Student: This site mixes oily side chains with charges of both signs, spread over helices and a strand. How does a binder cover the greasy parts without leaving a charge stranded? The target is a RelE/ParE family toxin from a type II toxin-antitoxin system of Caulobacter.

The target sequence is: MPPRPEGGVSAAGGDPGKPGLKPVRLSKTATADIRSIGNDIAIDKPRAAEAFVEQIIQRCHSIADAPEGYGLRSAFGTGVRGVAIRPYVILYRVREKDILILGVRHGARRPTPFR

The starting design, an 84-residue minibinder, is: MLEFLYRVYEKIKEDDPELAKKFLKFIEKFKKKREEIKEKGEEPDEDEIFFDGMFNGPEKEQKADTKIMMYFFREEDKYEAENR

This is the structural model for those sequences.
């Protein structure tokens, strides 16, 4: 039996979840960004595309461990924070009940604000 | 979308029958969730149902789910080109 209450969690895989961690959700825009990134890489390197998309997903889920631990990226909109995954930045907002992944943008491109 | 998911299933089956079996189980869960939403009188957001299921699946299934998503993304591009 895992410990409780701090350890009385249901966890998928090797990282135990904590009660009260906010779920991470993808916006439609973030899904489209990931699609574009994955498909662009897959033109020449399909296995690398799979690996990178997996890394993006893993990084998105890691945000739940420290939702406010990453810096604000105000050029992308009010309350928007960014997590680097070179050459991209995962852009997200902490909401009352969840963490919303807003998009994944190339770090060298001009910011476009999210609403 | 269900017809599109079976299109993706057939492409996966050509390459990786075991992965296709896992995806077929996912399609059954997708169908059940869609029916539940319809029975409440709501309009299901099929993209949301699919991607929430793939993105938030068990960590041990993440590699398989990512592969399925890459098949889905590839077929999606082909489908949009067909309907230009």
């Amino acid at each position: 039996m895992p410990p409780r209450p701090e350890g009385g969690v249901s966890a998928a895989g090797g990282d135990p979840g904590k009660p009260g961690l906010k779920p991470v959700r993808l916006s439609k825009t973030a899904t489209a960004d990931i699609r574009s990134i994955g498909n662009d890489i897959a033109i020449d390197k399909p296995r690398a595309a799979e690996a990178f998309v997996e890394q993006i997903i893993q990084r998105c889920h890691s945000i739940a461990d420290a939702p406010e631990g990453y810096g604000l990226r105000s050029a992308f909109g009010t309350g928007v924070r960014g997590v680097a995954i070179r050459p991209y930045v995962i852009l997200y907002r902490v909401r009352e009940k969840d963490i919303l992944i807003l998009g994944v943008r190339h770090g060298a491109r001009r910011p476009t604000p999210f609403r | 979308m269900l017809e599109f998911l079976y299109r993706v299933y057939e492409k996966i089956k050509e390459d990786d029958p075991e992965l296709a079996k896992k995806f077929l189980k996912f399609i059954e869960k997708f169908k059940k969730k869609r029916e539940e939403i319809k029975e409440k009188g709501e309009e299901p957001d099929e993209d949301e149902i699919f991607f929430d299921g793939m993105f938030n699946g068990p960590e041990k299934e993440q590699k398989a789910d990512t592969k399925i998503m890459m098949y889905f993304f590839r077929e999606e591009d082909k489908y949009e080109a067909e309907n230009r």

Tutor: We can take it swap by swap, comparing each with the parent sequence, the best design up to that round. All structures and binding effects here are computed, not measured.

Student: Is the G57N variant going to bind the target worse?

Tutor: Yes, it is predicted to. Position 57 lies in a binder loop, and neither Gly nor Asn holds a contact there. Nearby, the binder's Lys63 loses its salt bridge to the target's Glu54, while the binder's Gln62 settles against that residue. Perhaps the loop needs glycine's flexibility.

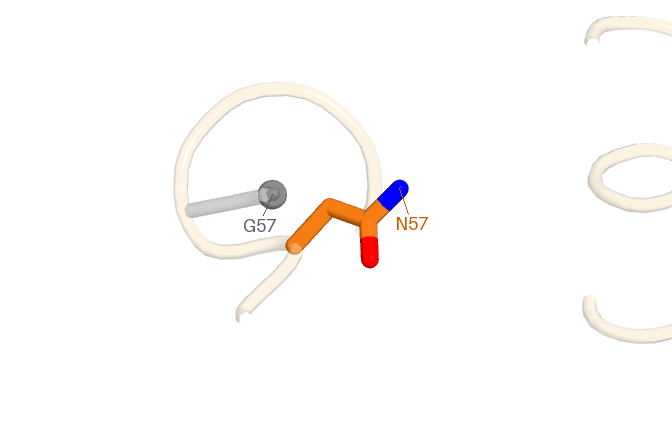
The G57N swap, with no target residue near enough to draw; close-ups show the old side chain in gray, the new in orange and target residues in blue. In every panel, a dashed line is a polar contact in that particular model; the text counts only contacts that most of the models share.

Student: Could D65I weaken the interaction?

Tutor: Unlikely; it should stay similar. Neither Asp nor Ile at this spot in the binder's fourth helix steadily touches the target. Neighboring Thr66 picks up the target's Glu50, but the parent sequence stays.

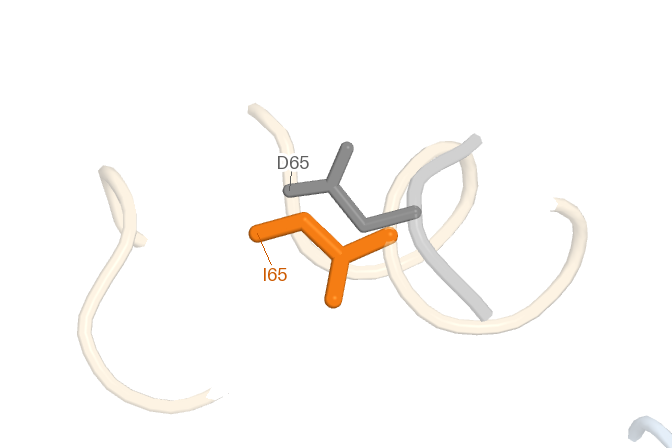
The D65I swap, with no target residue in drawing range.

Student: What does F55H do to affinity?

Tutor: It lowers predicted affinity sharply. Phe55, in the binder's third helix, rests against the target's Val24, Leu26, Ile57, Cys60 and His61, with a backbone hydrogen bond to His61. The His variant has no reliable docked position, probably because a polar ring suits this largely oily patch poorly.

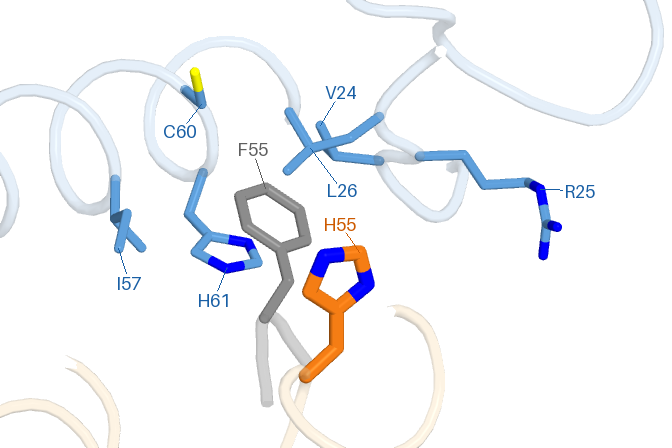
F55H laid onto the earlier design's pose, with target Val24, Arg25, Leu26, Ile57, Cys60 and His61.

Student: Will M69F bind worse?

Tutor: Yes, far worse in the prediction. Met69, in the fourth helix, only grazes the target's Ile57, yet with Phe the binder cannot be placed with confidence. So light a contact hardly explains that; a rigid ring may not fit where a flexible chain does.

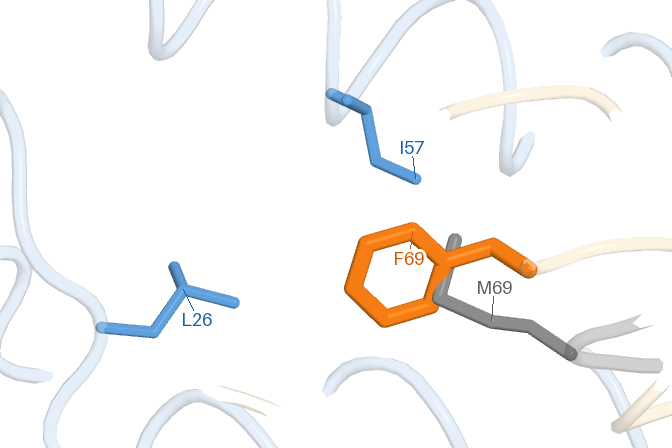
M69F beside target Leu26 and Ile57.

Student: Could M70Y weaken the interaction?

Tutor: Yes, it likely weakens it greatly. The binder's Met70 lies across the target's Gly38, Glu50 and Val53, and with Tyr no convincing complex emerges. Glycine leaves a hollow on a helix surface, and this one may be too tight for a ring tipped with a hydroxyl.

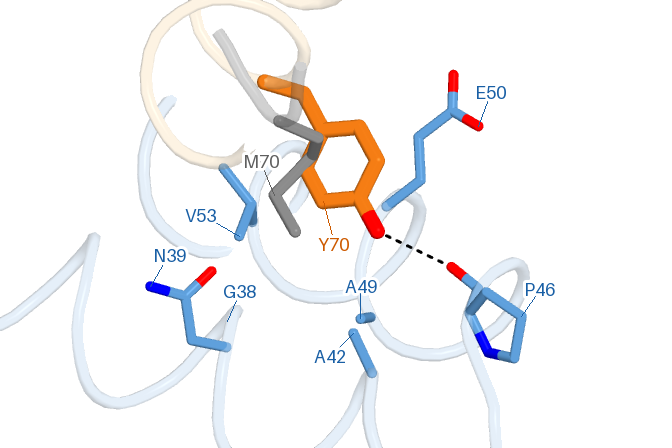
M70Y among target Gly38, Asn39, Ala42, Pro46, Ala49, Glu50 and Val53.

Student: What does K21E do to affinity?

Tutor: Nothing meaningful; predicted affinity holds steady. The charge reverses, but this position in the binder's second helix has no lasting target contact either way. The swap is not kept.

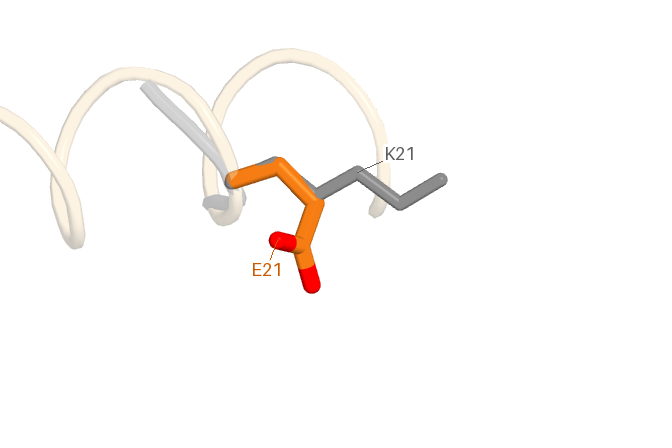
The K21E swap, with no target residue close enough to show.

Student: Is M70A going to bind worse?

Tutor: Yes, much worse by prediction, and its placement is uncertain. Ala presumably cannot reach across the target's Gly38, Glu50 and Val53 as Met does. Taken with Tyr, that suggests the hollow needs filling, but by something slender.

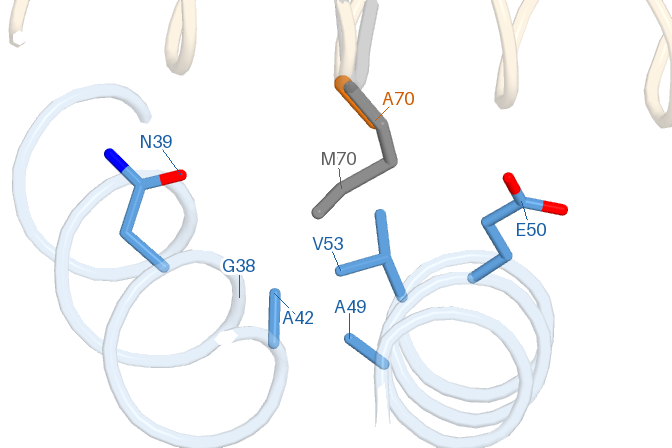
M70A laid onto the earlier design's pose, with target Gly38, Asn39, Ala42, Ala49, Glu50 and Val53.

Student: Could R74K weaken the interaction?

Tutor: Yes, it likely does. Arg and Lys are both positive, and from the fourth helix both merely brush the target's Asn39. The contacts don't account for the drop.

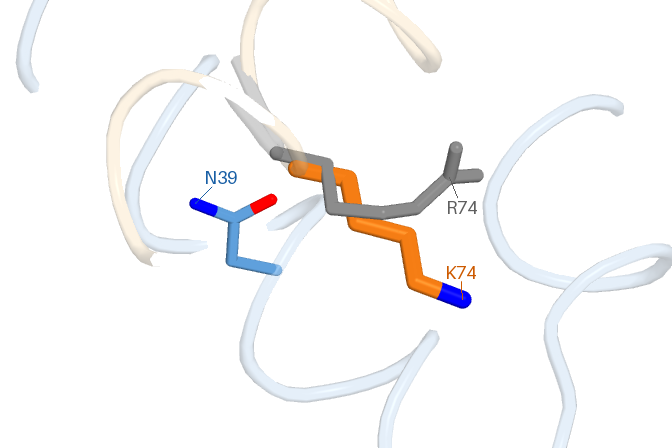
R74K next to target Asn39.

Student: How does F73D affect affinity?

Tutor: Predicted affinity falls steeply. Phe73, in the fourth helix, covers the target's Ile34 and Arg35 and makes a backbone hydrogen bond with Asn39. The Asp variant finds no dependable binding arrangement. An acid near arginine sounds attractive, but the nonpolar cover over Ile34 and the arginine's stalk seems to matter more.

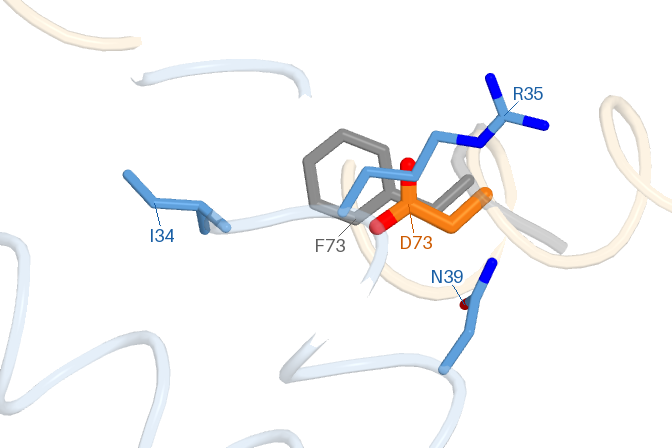
F73D laid onto the earlier design's pose, with target Ile34, Arg35 and Asn39.

Student: Does E59F bind worse?

Tutor: Yes, it is modelled as far worse. Neither residue at this position, early in the fourth helix, keeps hold of the target, though the binder's Gln62 slips off the target's Ile57. The effect is probably indirect, and the contacts don't explain its size.

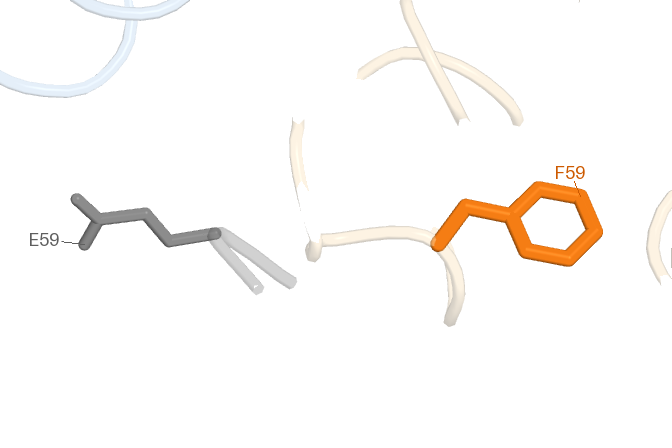
E59F, with the old binder laid onto the new pose and no target residue near enough to draw.

Student: Could E61N weaken the interaction?

Tutor: Unlikely; it should strengthen it, and this variant becomes the parent sequence. The swap removes a negative charge from the fourth helix, but neither Glu nor Asn steadily meets the target, so the contacts leave the gain unexplained.

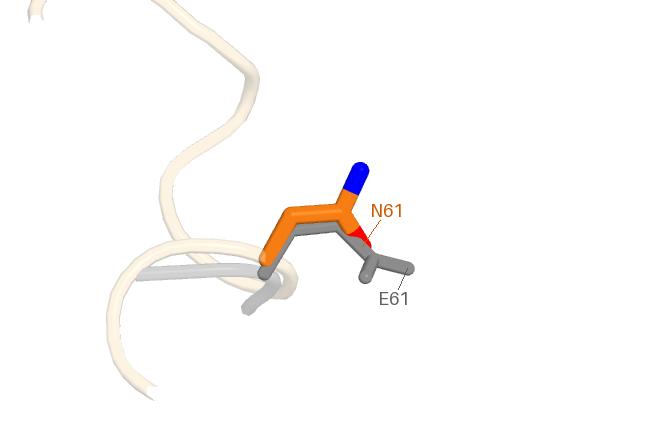
E61N, with the old binder laid onto the new pose and no target residue in range.

Student: What does E80R do to affinity?

Tutor: It cuts predicted affinity heavily. Glu80, late in the fourth helix, forms a salt bridge with the target's Arg35, whereas Arg puts positive beside positive. The binder also loses Asp77's bridge to Arg35, Glu76's packing against it and Phe73's hydrogen bond with Asn39. Repulsion appears to unsettle the whole cluster.

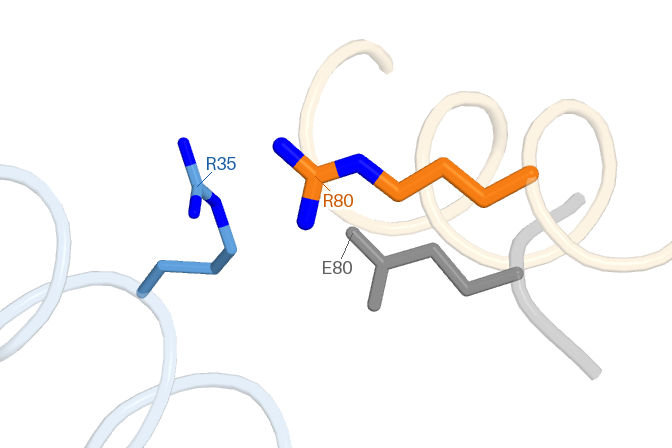
E80R beside target Arg35.

Student: Is the E76D variant going to bind worse?

Tutor: Yes, far worse, the prediction says. The binder's Glu76 both pairs with the target's Arg35 and lies along it. Asp, one carbon shorter, keeps the salt bridge but not the packing, and the bridges from the binder's Asp77 and Glu80 vanish. Farther off, its Gln62 leaves the target's Ile57 and its Thr66 meets Glu50. Reach seems to matter as well as charge.

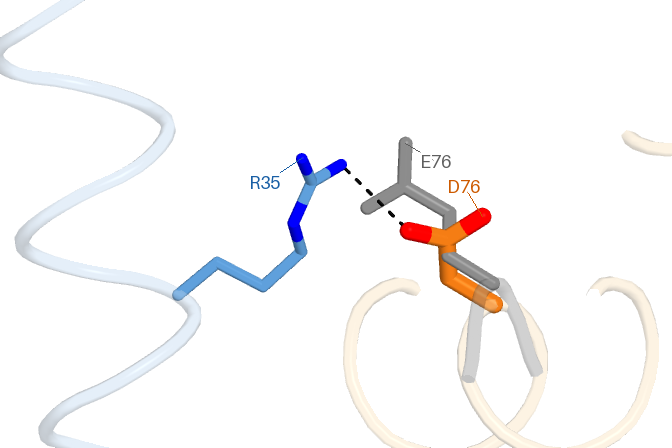
E76D beside target Arg35.

Student: Could F55M weaken the interaction?

Tutor: Unlikely; it should strengthen it, so the swap joins E61N in the parent sequence. Met gives up the target's Cys60 but keeps Val24, Leu26, Ile57 and His61, backbone hydrogen bond included. The binder also gains a salt bridge from Asp52 to the target's Arg25, and packing of Asn56 on Pro23 and Gln62 on Gln58. Unlike His, Met keeps this position oily, and its flexibility may let the neighbors settle closer.

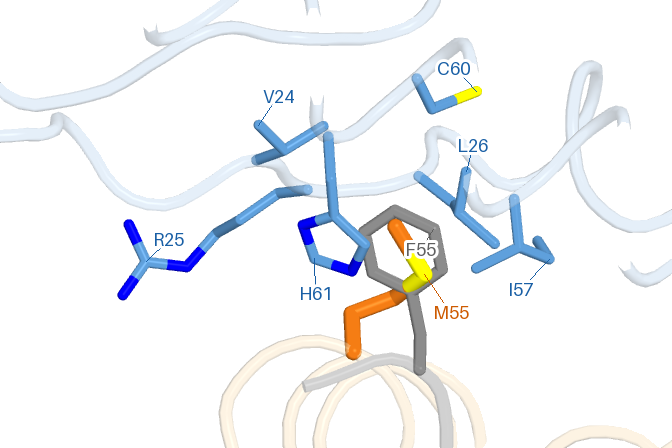
F55M with target Val24, Arg25, Leu26, Ile57, Cys60 and His61.

Student: What does D45L do to affinity?

Tutor: Little; computed affinity is about level, and the parent sequence stands. Asp45, in a binder loop, pairs with the target's Lys28, while Leu makes no steady contact. That salt bridge looks dispensable, perhaps because water competes for both charges.

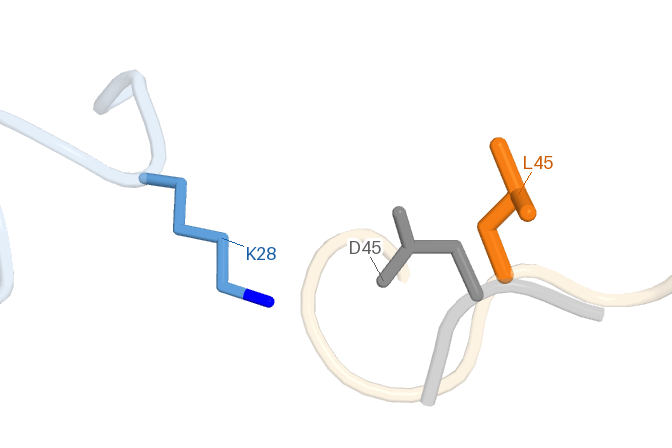
D45L near target Lys28.

Student: Will T66A bind worse?

Tutor: No, it is predicted to bind better, and it enters the parent sequence. Like Thr, Ala sits in the fourth helix against the target's Val53 and Glu54. Around it, the binder's Phe51 gains the target's Leu26, its Asn56 gains Val24, and its Met55 trades packing on Val24 and His61 for Cys60. Its Gln62 loses a hydrogen bond to the Glu54 backbone. Ala is small and favors helices, so it may let this helix seat more snugly.

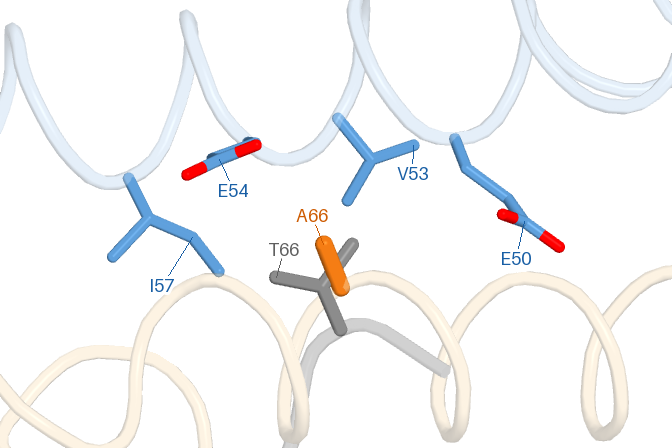
T66A with target Glu50, Val53, Glu54 and Ile57.

Student: On this parent sequence, could D65I weaken the interaction?

Tutor: Unlikely; it should again stay similar. Here Asp65 skims the target's Ile57, and Ile packs against it, as does the binder's Met69, while its Asn56 loses the target's Val24. Added oily contact need not bring a net gain, and the swap is left out.

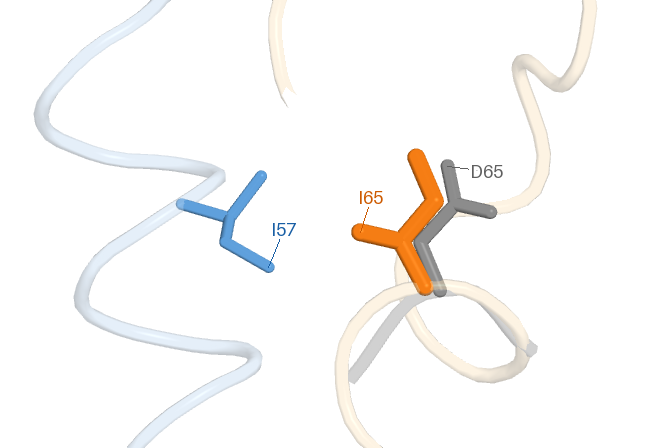
D65I beside target Ile57.

Student: What does D77N do to affinity?

Tutor: It lowers predicted affinity a great deal. The binder's Asp77 makes a salt bridge with the target's Arg35 and a hydrogen bond with Asn39; Asn only brushes Asn39. Farther away, the binder's Glu48, Met55 and Asn56 lose the target's Arg25, Cys60 and Val24 respectively, which new packing by Gln62 and Met69 does not offset. Asn is nearly the same shape as Asp, so the missing charge is the likely cause.

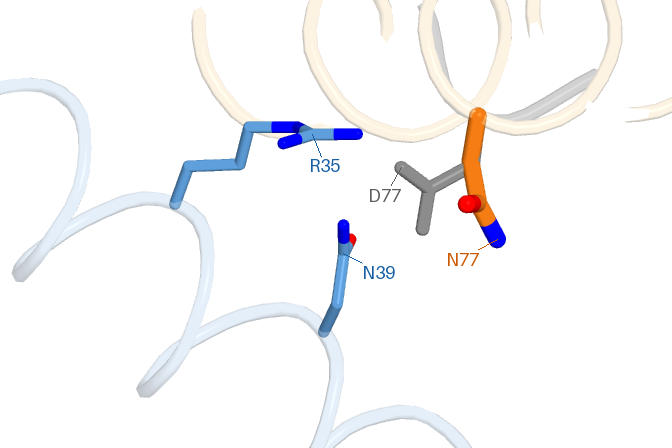
D77N with target Arg35 and Asn39.

Student: Is A66L going to bind worse?

Tutor: Yes, it is expected to bind far worse. Ala touches the target's Val53 and Glu54, while Leu shifts to Glu54 and Ile57. The binder's Met55 moves from the target's Cys60 back to Val24 and His61, its Phe51 leaves Leu26, and its Glu48 loses the bridge to Arg25. With Ala ahead of Thr and Leu well behind Ala, bulk here plausibly wedges the helices apart.

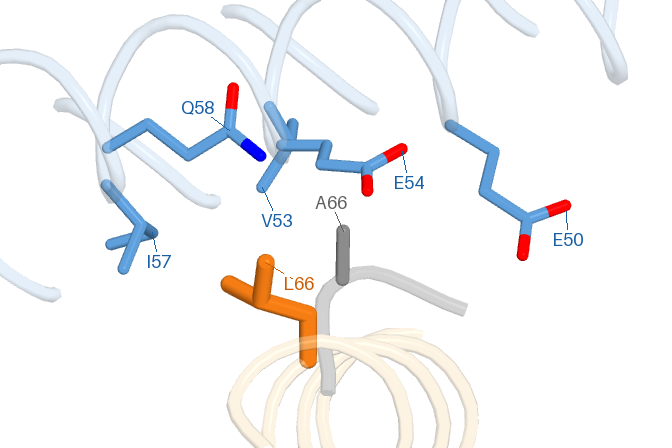
A66L with target Glu50, Val53, Glu54, Ile57 and Gln58.

Student: Which design comes out best overall?

Tutor: The one carrying E61N, F55M and T66A. It is predicted to bind far better than the starting design, with a confidently modelled interface.

Its sequence is: MLEFLYRVYEKIKEDDPELAKKFLKFIEKFKKKREEIKEKGEEPDEDEIFFDGMMNGPEKNQKADAKIMMYFFREEDKYEAENR

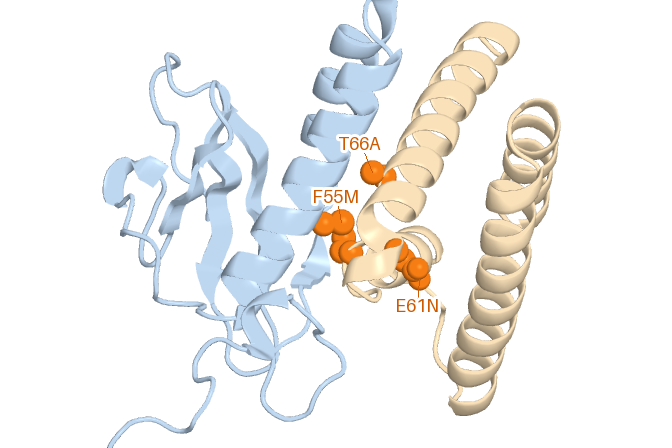
The final complex, with the target in pale blue, the binder in pale orange and the side chains that differ from the start as orange spheres.

Student: So what does this target want from a binder?

Tutor: The predictions favor nonpolar side chains of well-matched size. Binder position 55 does best with Met against the target's Leu26, Ile57 and Cys60. Position 66 prefers little Ala against Val53 and Glu54, position 70 wants Met over Gly38 and Val53, and position 73 wants Phe over Ile34 and Arg35.

They also favor surrounding the target's Arg35 with the binder's Glu76, Asp77 and Glu80, whereas the bridge to its Lys28 appears optional. Avoid shortening Glu76, neutralizing Asp77 or making position 80 positive. Avoid polar replacements at 55 and 73, bulk at 66, rings at 69 and 70, and a stub at 70. Finally, the predictions favor the binder's Gly57, Glu59, Asn61 and Arg74 over the alternatives tried, so even positions with little or no target contact deserve care.